# Fitting a nanobody to a bacterial Trp-rich protein

Let's begin with a phenylalanine. It sits beside a proline in an acidic loop of our target, a bacterial Trp-rich protein of the TIGR02450 family. Every structure and binding outcome here is computed, not measured.

The target: MSTKVTDYLAEKIVWRKTADPKHPYMAEVEGEKCVIRLNDFPDEHLYTLIVNEVEIADFDDWSAQWSRP

The starting nanobody: QLQLVESGGGLVQAGGSLRLSCTASGSIGAMGWFRQGPGKEREFVAVITWRWGRTYYVDSVKGRFTISRDNAKNTLYLQMNSLKSEDTAVYYCAARGIGRTPETYYWGKGTRVTVSS

Structure prediction before any mutation:
Amino acid sequence: MSTKVTDYLAEKIVWRKTADPKHPYMAEVEGEKCVIRLNDFPDEHLYTLIVNEVEIADFDDWSAQWSRP
Amino acid sequence: QLQLVESGGGLVQAGGSLRLSCTASGSIGAMGWFRQGPGKEREFVAVITWRWGRTYYVDSVKGRFTISRDNAKNTLYLQMNSLKSEDTAVYYCAARGIGRTPETYYWGKGTRVTVSS
Repeated sequence: MSTKVTDYLAEKIVWRKTADPKHPYMAEVEGEKCVIRLNDFPDEHLYTLIVNEVEIADFDDWSAQWSRP
Repeated sequence: QLQLVESGGGLVQAGGSLRLSCTASGSIGAMGWFRQGPGKEREFVAVITWRWGRTYYVDSVKGRFTISRDNAKNTLYLQMNSLKSEDTAVYYCAARGIGRTPETYYWGKGTRVTVSS
């Protein structure tokens, strides 16, 4: 038996732009929908990573493993 | 603890330029500028991320304002060109540290920019 735990911040992800200015980037990682949301700086970090509609992490600078369009 | 010190505001004629500065005393995740005009709510102007220098601007200043930072001096800049009377406002520096709590963000006291016609 094995258990998979995905660390999206360590994953090599190639992001694509969307037409939604509130959620400007998306990707699919092994069948999971990944979305980056723009937040209300400075009350919040600039971005939130959302995976399958669950908020995973807040951040300002992107992971070094991620590629921008 | 972040502390923010702003400078560079003043009186300038329409079409002119000013450069604002803001120096932080702590570890920075992102810094930005906001402004509040007479009788208006504070509005976002621009933000820059500290490690990679990614920038975002409100549409009304694109092409005229440039946000930048100097990591060695822990200093944020806003170069304002082609100024218009509607740019008249108190400009506030804002910073968010690399911590996770709401207490990790700070506002400066503001610096006044007046654009005369």

We number each chain sequentially, without an antibody scheme. Our phenylalanine and proline are target F41 and P42, and binder F34 lies against both. The binder's second hypervariable loop, CDR2, meets another target loop around D61. Each step mutates the incumbent, our best binder so far.

## 1. G29H, R51N

Binder G29, in CDR1, grazes target D60 and D61, while R51, in CDR2, rests on D61 and makes a backbone hydrogen bond to it. G29H with R51N is expected to weaken binding, so we keep the starting design. No reliable bound structure emerges to tell us why.

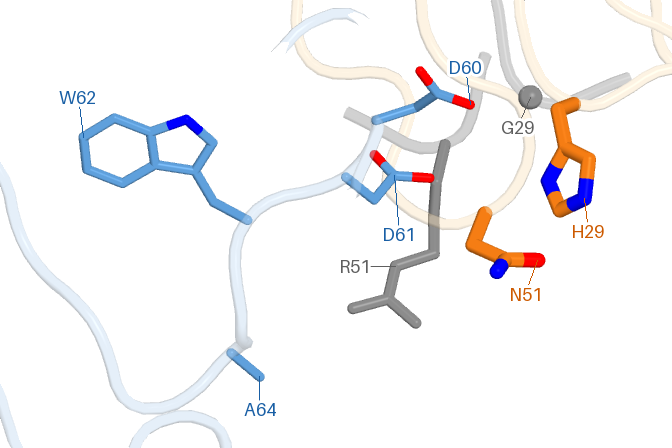
R51N and G29H near target D60, D61 and W62, with old side chains gray, new ones orange and target residues blue. In every panel, a dashed line is a polar contact in that particular model; the text follows the consensus of the predictions, so the two can differ.

## 2. R51K, W52G, R54T

Binder R51 and W52 both hold target D61. W52 also bonds to the backbone of target W62, and binder R54 lies against target R68. Consider R51K, W52G and R54T, which together tend to worsen predicted binding. The complex is uncertain, but glycine may leave CDR2 too flexible.

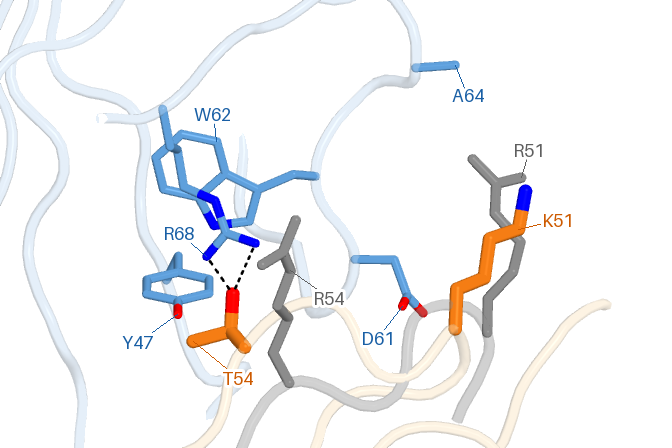
R54T and R51K beside target Y47, D61, W62 and R68.

## 3. M31W, G32M, W52V

Binder M31 and G32 skim target F41, and W52 bonds to target D61 and W62. The M31W, G32M, W52V variant is predicted to engage less strongly than the incumbent. We get no trustworthy placement; perhaps the larger side chains crowd F41.

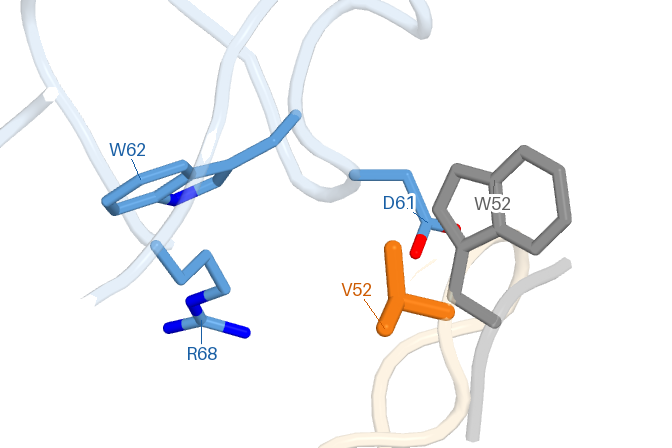
W52V, laid onto the earlier design's pose, near target D61, W62 and R68.

## 4. W50K, Y56V, Y105K

Binder W50 brushes target D61, Y56 has no steady partner, and Y105, in CDR3, sits against target P42 and D43. As for W50K, Y56V and Y105K, the binder ends up binding better in the prediction, and this becomes our incumbent.

K50 makes a backbone hydrogen bond to D61, V56 meets target L38, and K105 keeps the tyrosine's partners while adding a salt bridge to D43. Binder R96 also gains contact with P42. Matching charge to an acidic loop and valine to leucine both make sense, though we can't divide the credit.

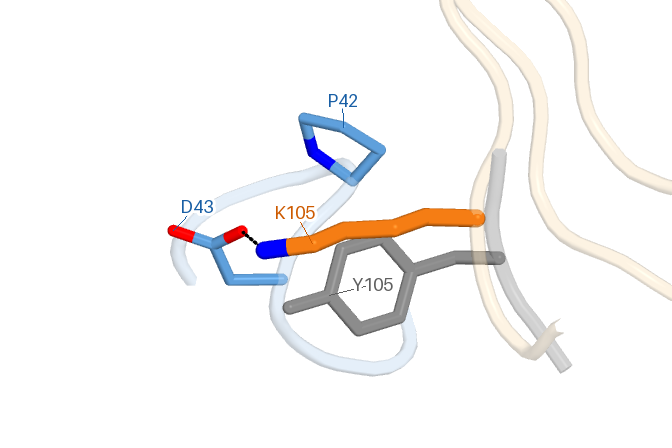
Y105K beside target P42 and D43.

## 5. T49H, V56R, A94I

Binder T49 touches target D60 and hydrogen-bonds to D61, V56 touches target L38, and A94 touches target P42. The predicted outcome for T49H, V56R and A94I is a binder likely far looser than the incumbent. No dependable pose results. All three side chains grow, so crowding is plausible.

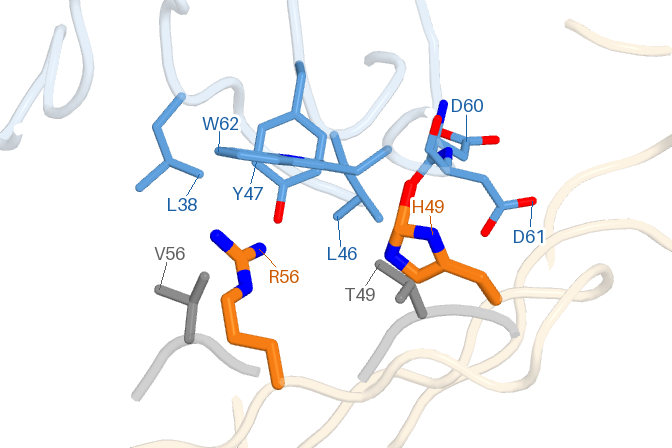
T49H and V56R near target L38, L46, D60 and D61.

## 6. G32Y, R96K

Binder G32 only just reaches target F41. Binder R96, in CDR3, spreads across target F41, P42, E44 and H45 and bonds to the backbone of P42 and D43. Think of G32Y with R96K as a large predicted downgrade. The binding geometry is unresolved. Lysine keeps the charge but lacks arginine's flat, branched hydrogen-bonding group, and the tyrosine may not fit.

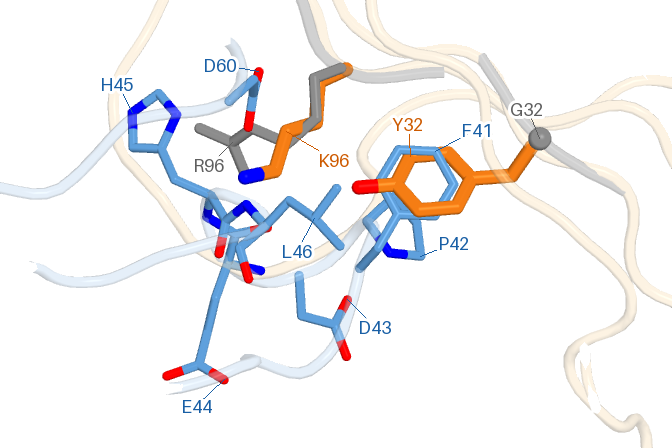
R96K and G32Y, laid onto the earlier design's pose, near target F41 through H45.

## 7. G32I, R54G, A94Y

Binder G32 and A94 face target F41 and P42 respectively, while R54 leans on target W62 and R68. G32I, R54G and A94Y are expected to weaken binding greatly. Without a convincing complex, we can only suspect that bulk blocks the space for F41 and P42.

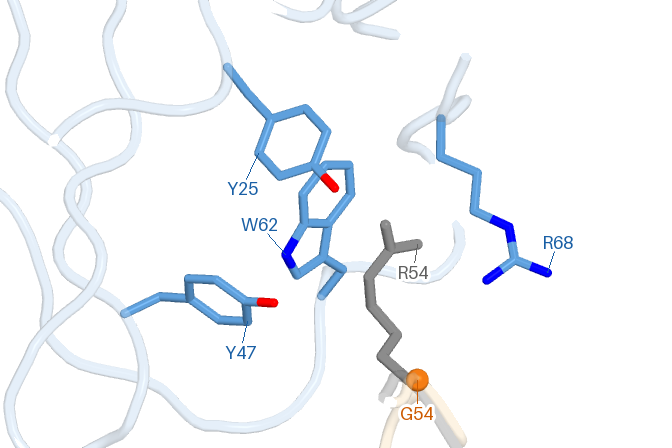
R54G, laid onto the earlier design's pose, near target Y47, W62 and R68.

## 8. A95F, K105Y

Binder A95 has glancing contact with target F41 and P42, and K105 holds the salt bridge to target D43. Consider A95F with K105Y, which makes computed binding much worse. The pose is uncertain. Returning to tyrosine gives up the positive charge, but the new phenylalanine could also be responsible.

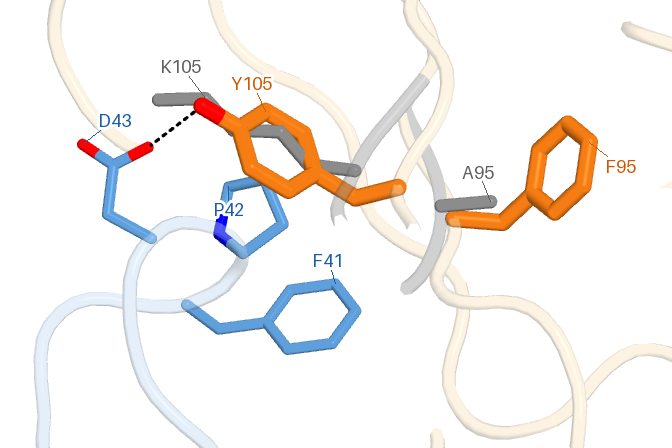
K105Y and A95F beside target F41, P42 and D43.

## 9. T49S, R51L, R96Q

Binder T49 and R51 bond to target D61, and R96 spans the target's F41 loop. The T49S, R51L, R96Q variant is modelled as engaging far less strongly than the incumbent. It finds no clear placement, possibly because both contact patches are disturbed at once.

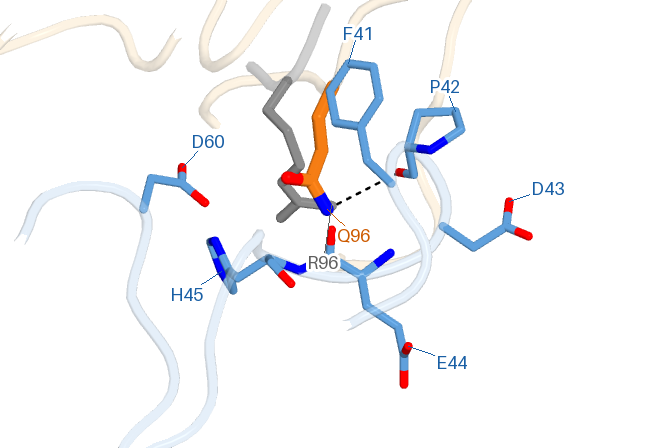
R96Q beside target F41 through H45.

## 10. G53F, R54F

Binder G53 hardly meets target D61. R54 contacts target W62 and R68, putting two positive charges close together. As for G53F and R54F, the binder ends up with better predicted binding, and we carry both forward.

F54 lies against target Y47, W62 and R68, and binder W52 now also leans on W62. F53 has no lasting target contact. Trading charge repulsion for aromatic packing probably helps, although F53 could contribute through loop shape.

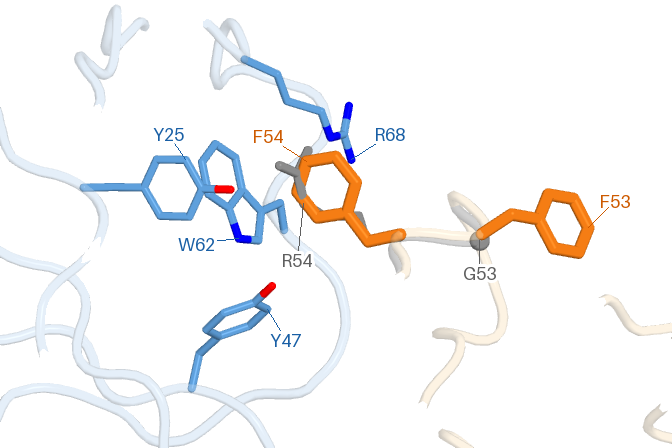
R54F and G53F near target Y47, W62 and R68.

## 11. T49K, W52Y

Binder T49 hydrogen-bonds to target D61, and W52 now covers target D61, W62, A64 and R68. For T49K with W52Y, the forecast is a much looser binder than the incumbent. We have no reliable structure. Lysine near an aspartate sounds attractive, but it may be too long for this spot.

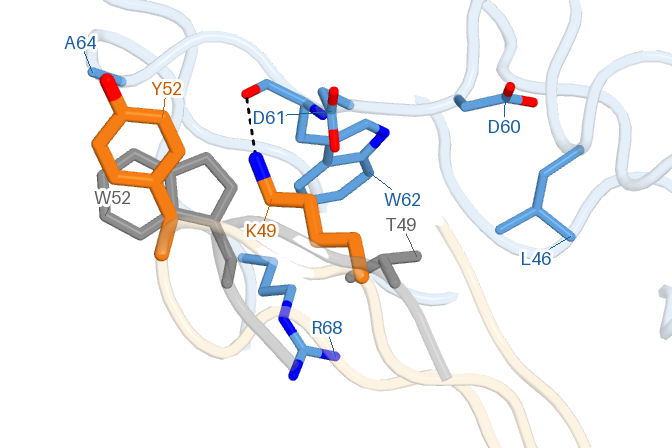
W52Y and T49K near target D60, D61, W62 and R68.

## 12. W52T, F54T

Binder W52 has that same broad footprint, and F54 sits against target Y47, W62 and R68. Think of W52T with F54T as a predicted upgrade, and our new incumbent.

T52 keeps the backbone hydrogen bond to target D61 and adds one through its side chain. T54 still touches Y47 and R68, and now hydrogen-bonds to R68. Binder T49 and A94 pick up target D60 and F41 respectively. Well-placed hydroxyls seem to outweigh the lost aromatic surface. T54 also appears in step 2, so its company evidently matters.

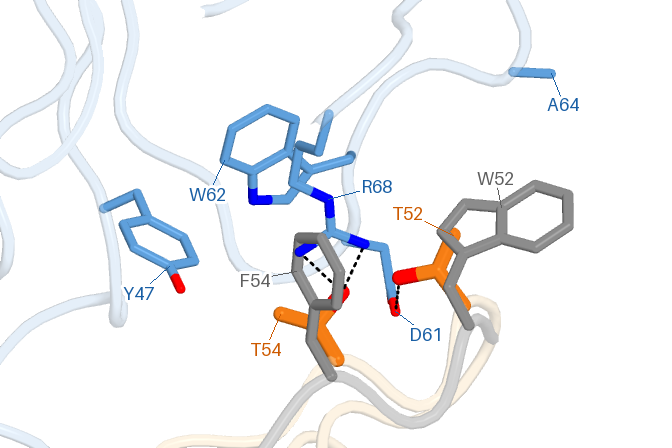
W52T and F54T beside target Y47, D61, W62 and R68.

## 13. T54S, K105H

Binder T54 contacts target Y47 and R68, and K105 pairs with target D43. T54S with K105H is expected to weaken binding sharply.

S54 keeps the hydrogen bond to R68 but loses the packing, and H105 swaps the salt bridge for a hydrogen bond. Binder A30 and A94 both lose target F41. The missing methyl group and charge are plausible causes.

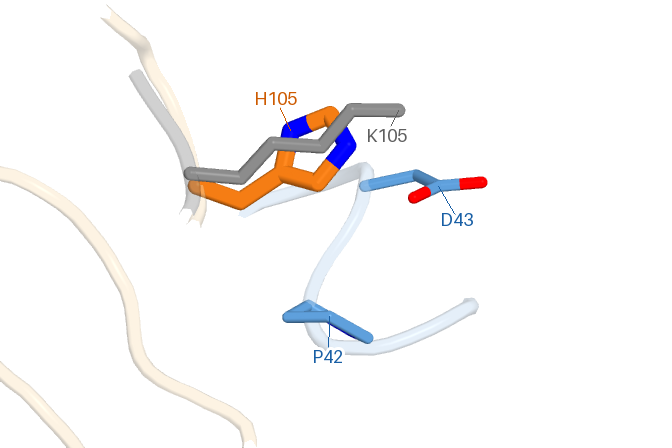
K105H beside target P42 and D43.

## 14. K50W, R51K

Binder K50 and R51 both make backbone hydrogen bonds to target D61, and R51 also rests against it. Consider K50W with R51K, which tends to leave predicted binding about where it is. The incumbent stays.

Both bonds survive. W50 adds packing against target D60 and D61, while K51 loses the arginine's packing. These swaps are probably tolerated because the backbone does the bonding.

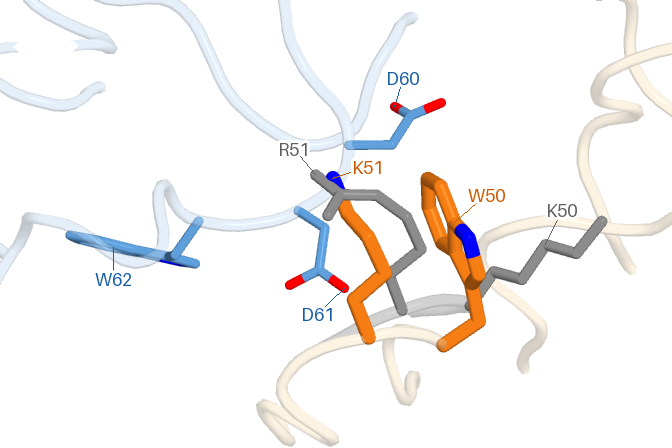
R51K and K50W beside target D60, D61 and W62.

## 15. K50H, T52R

Binder K50 bonds to target D61 through its backbone, and T52 through both backbone and hydroxyl. The K50H, T52R variant is predicted to engage far more weakly than the incumbent.

The backbone bonds remain, but the hydroxyl bond goes, and binder A94 loses target F41 and P42. That distant loss suggests the whole binder shifts.

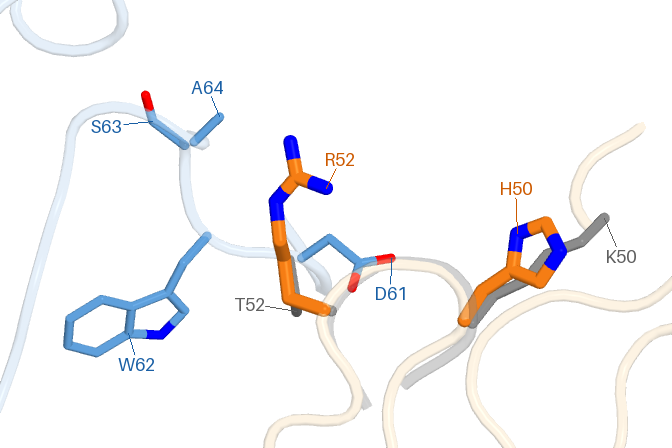
T52R and K50H near target D61 through A64.

## 16. V47T, R96G

Binder V47, in the framework, touches target F41 and L46, while R96 bonds along the target's F41 loop. As for V47T and R96G, the binder ends up far worse in computed binding, with no credible pose. Removing the arginine side chain and putting a hydroxyl into a greasy contact could both hurt.

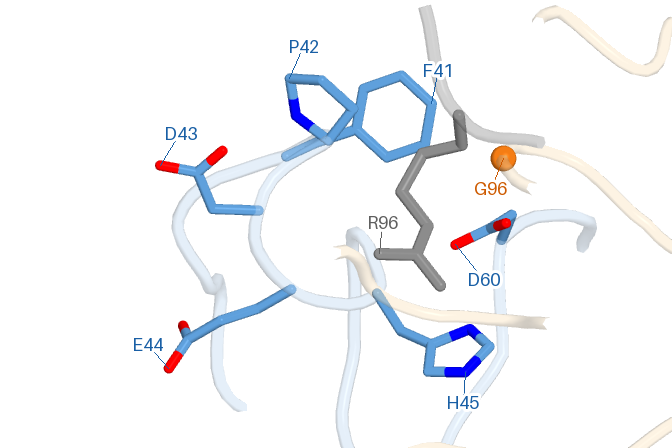
R96G beside target F41 through H45.

## 17. A30V, R51N, A94M

Binder A30 touches target F41 and D60, R51 holds target D61, and A94 meets target F41 and P42. The predicted outcome for A30V, R51N and A94M is a binder likely looser than the incumbent.

All three keep their partners, N51 adds a hydrogen bond to D61, and binder F44 reaches F41. Yet binder R96 loses its packing against F41 and P42, so added bulk may be displacing a more valuable contact.

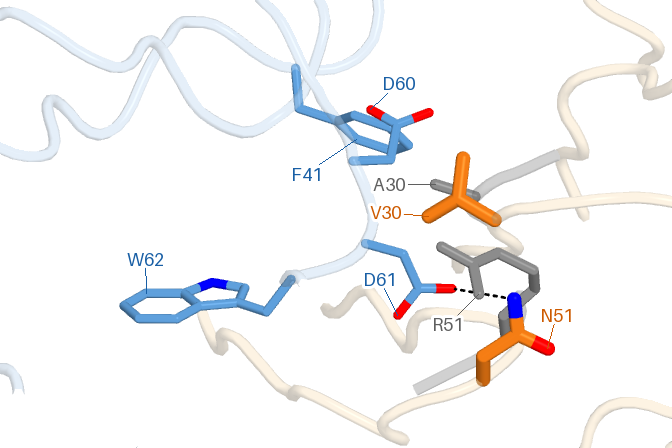
R51N and A30V near target F41, D60 and D61.

## 18. V56L, R96Y

Binder V56 sits on target L38, and R96 grips target F41 through H45. Think of V56L with R96Y as a steep downgrade in predicted binding.

L56 moves to target L46. Y96 touches only target E44 and H45, with none of arginine's hydrogen bonds, and binder A94 loses F41. A ring apparently cannot replace that network, though L56 may share the blame.

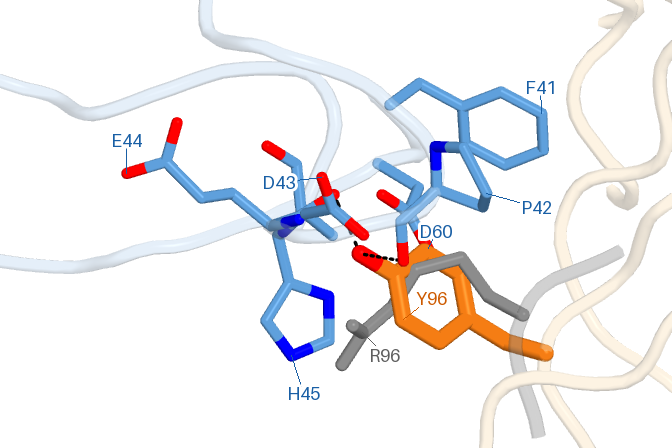
R96Y beside target F41 through H45.

## What this target wants

Our best design comes from step 12 and is predicted to bind far better than the start. It carries W50K, W52T, G53F, R54T, Y56V and Y105K.

Its sequence: QLQLVESGGGLVQAGGSLRLSCTASGSIGAMGWFRQGPGKEREFVAVITKRTFTTVYVDSVKGRFTISRDNAKNTLYLQMNSLKSEDTAVYYCAARGIGRTPETKYWGKGTRVTVSS

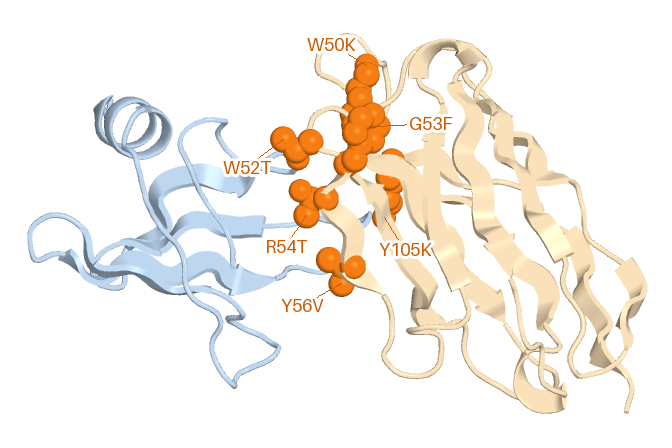
The final complex, target pale blue and binder pale orange, with side chains that differ from the start as orange spheres.

This confidently modelled interface has two main patches. Around target F41 and P42, the predictions favor a hydrophobic cradle of binder A30, F34, V47, A94 and W107. They also favor arginine at binder 96, to hydrogen-bond along that loop, and lysine at 105, to pair with target D43.

Around target D61, they favor backbone hydrogen bonds from binder 50 through 52, with some freedom of side chain at 50 and 51, and threonine hydroxyls at 49 and 52. Nearby, threonine at binder 54 suits target Y47 and R68, and valine at 56 suits target L38.

The predictions argue against enlarging binder 32 or 94, replacing T49 or R96, removing the charge at 105, or placing a positive charge beside target R68. Every step changes several residues, so each preference is an inference. Taken together, they favor leaving room for our phenylalanine and its proline, and meeting D61 with short, polar side chains.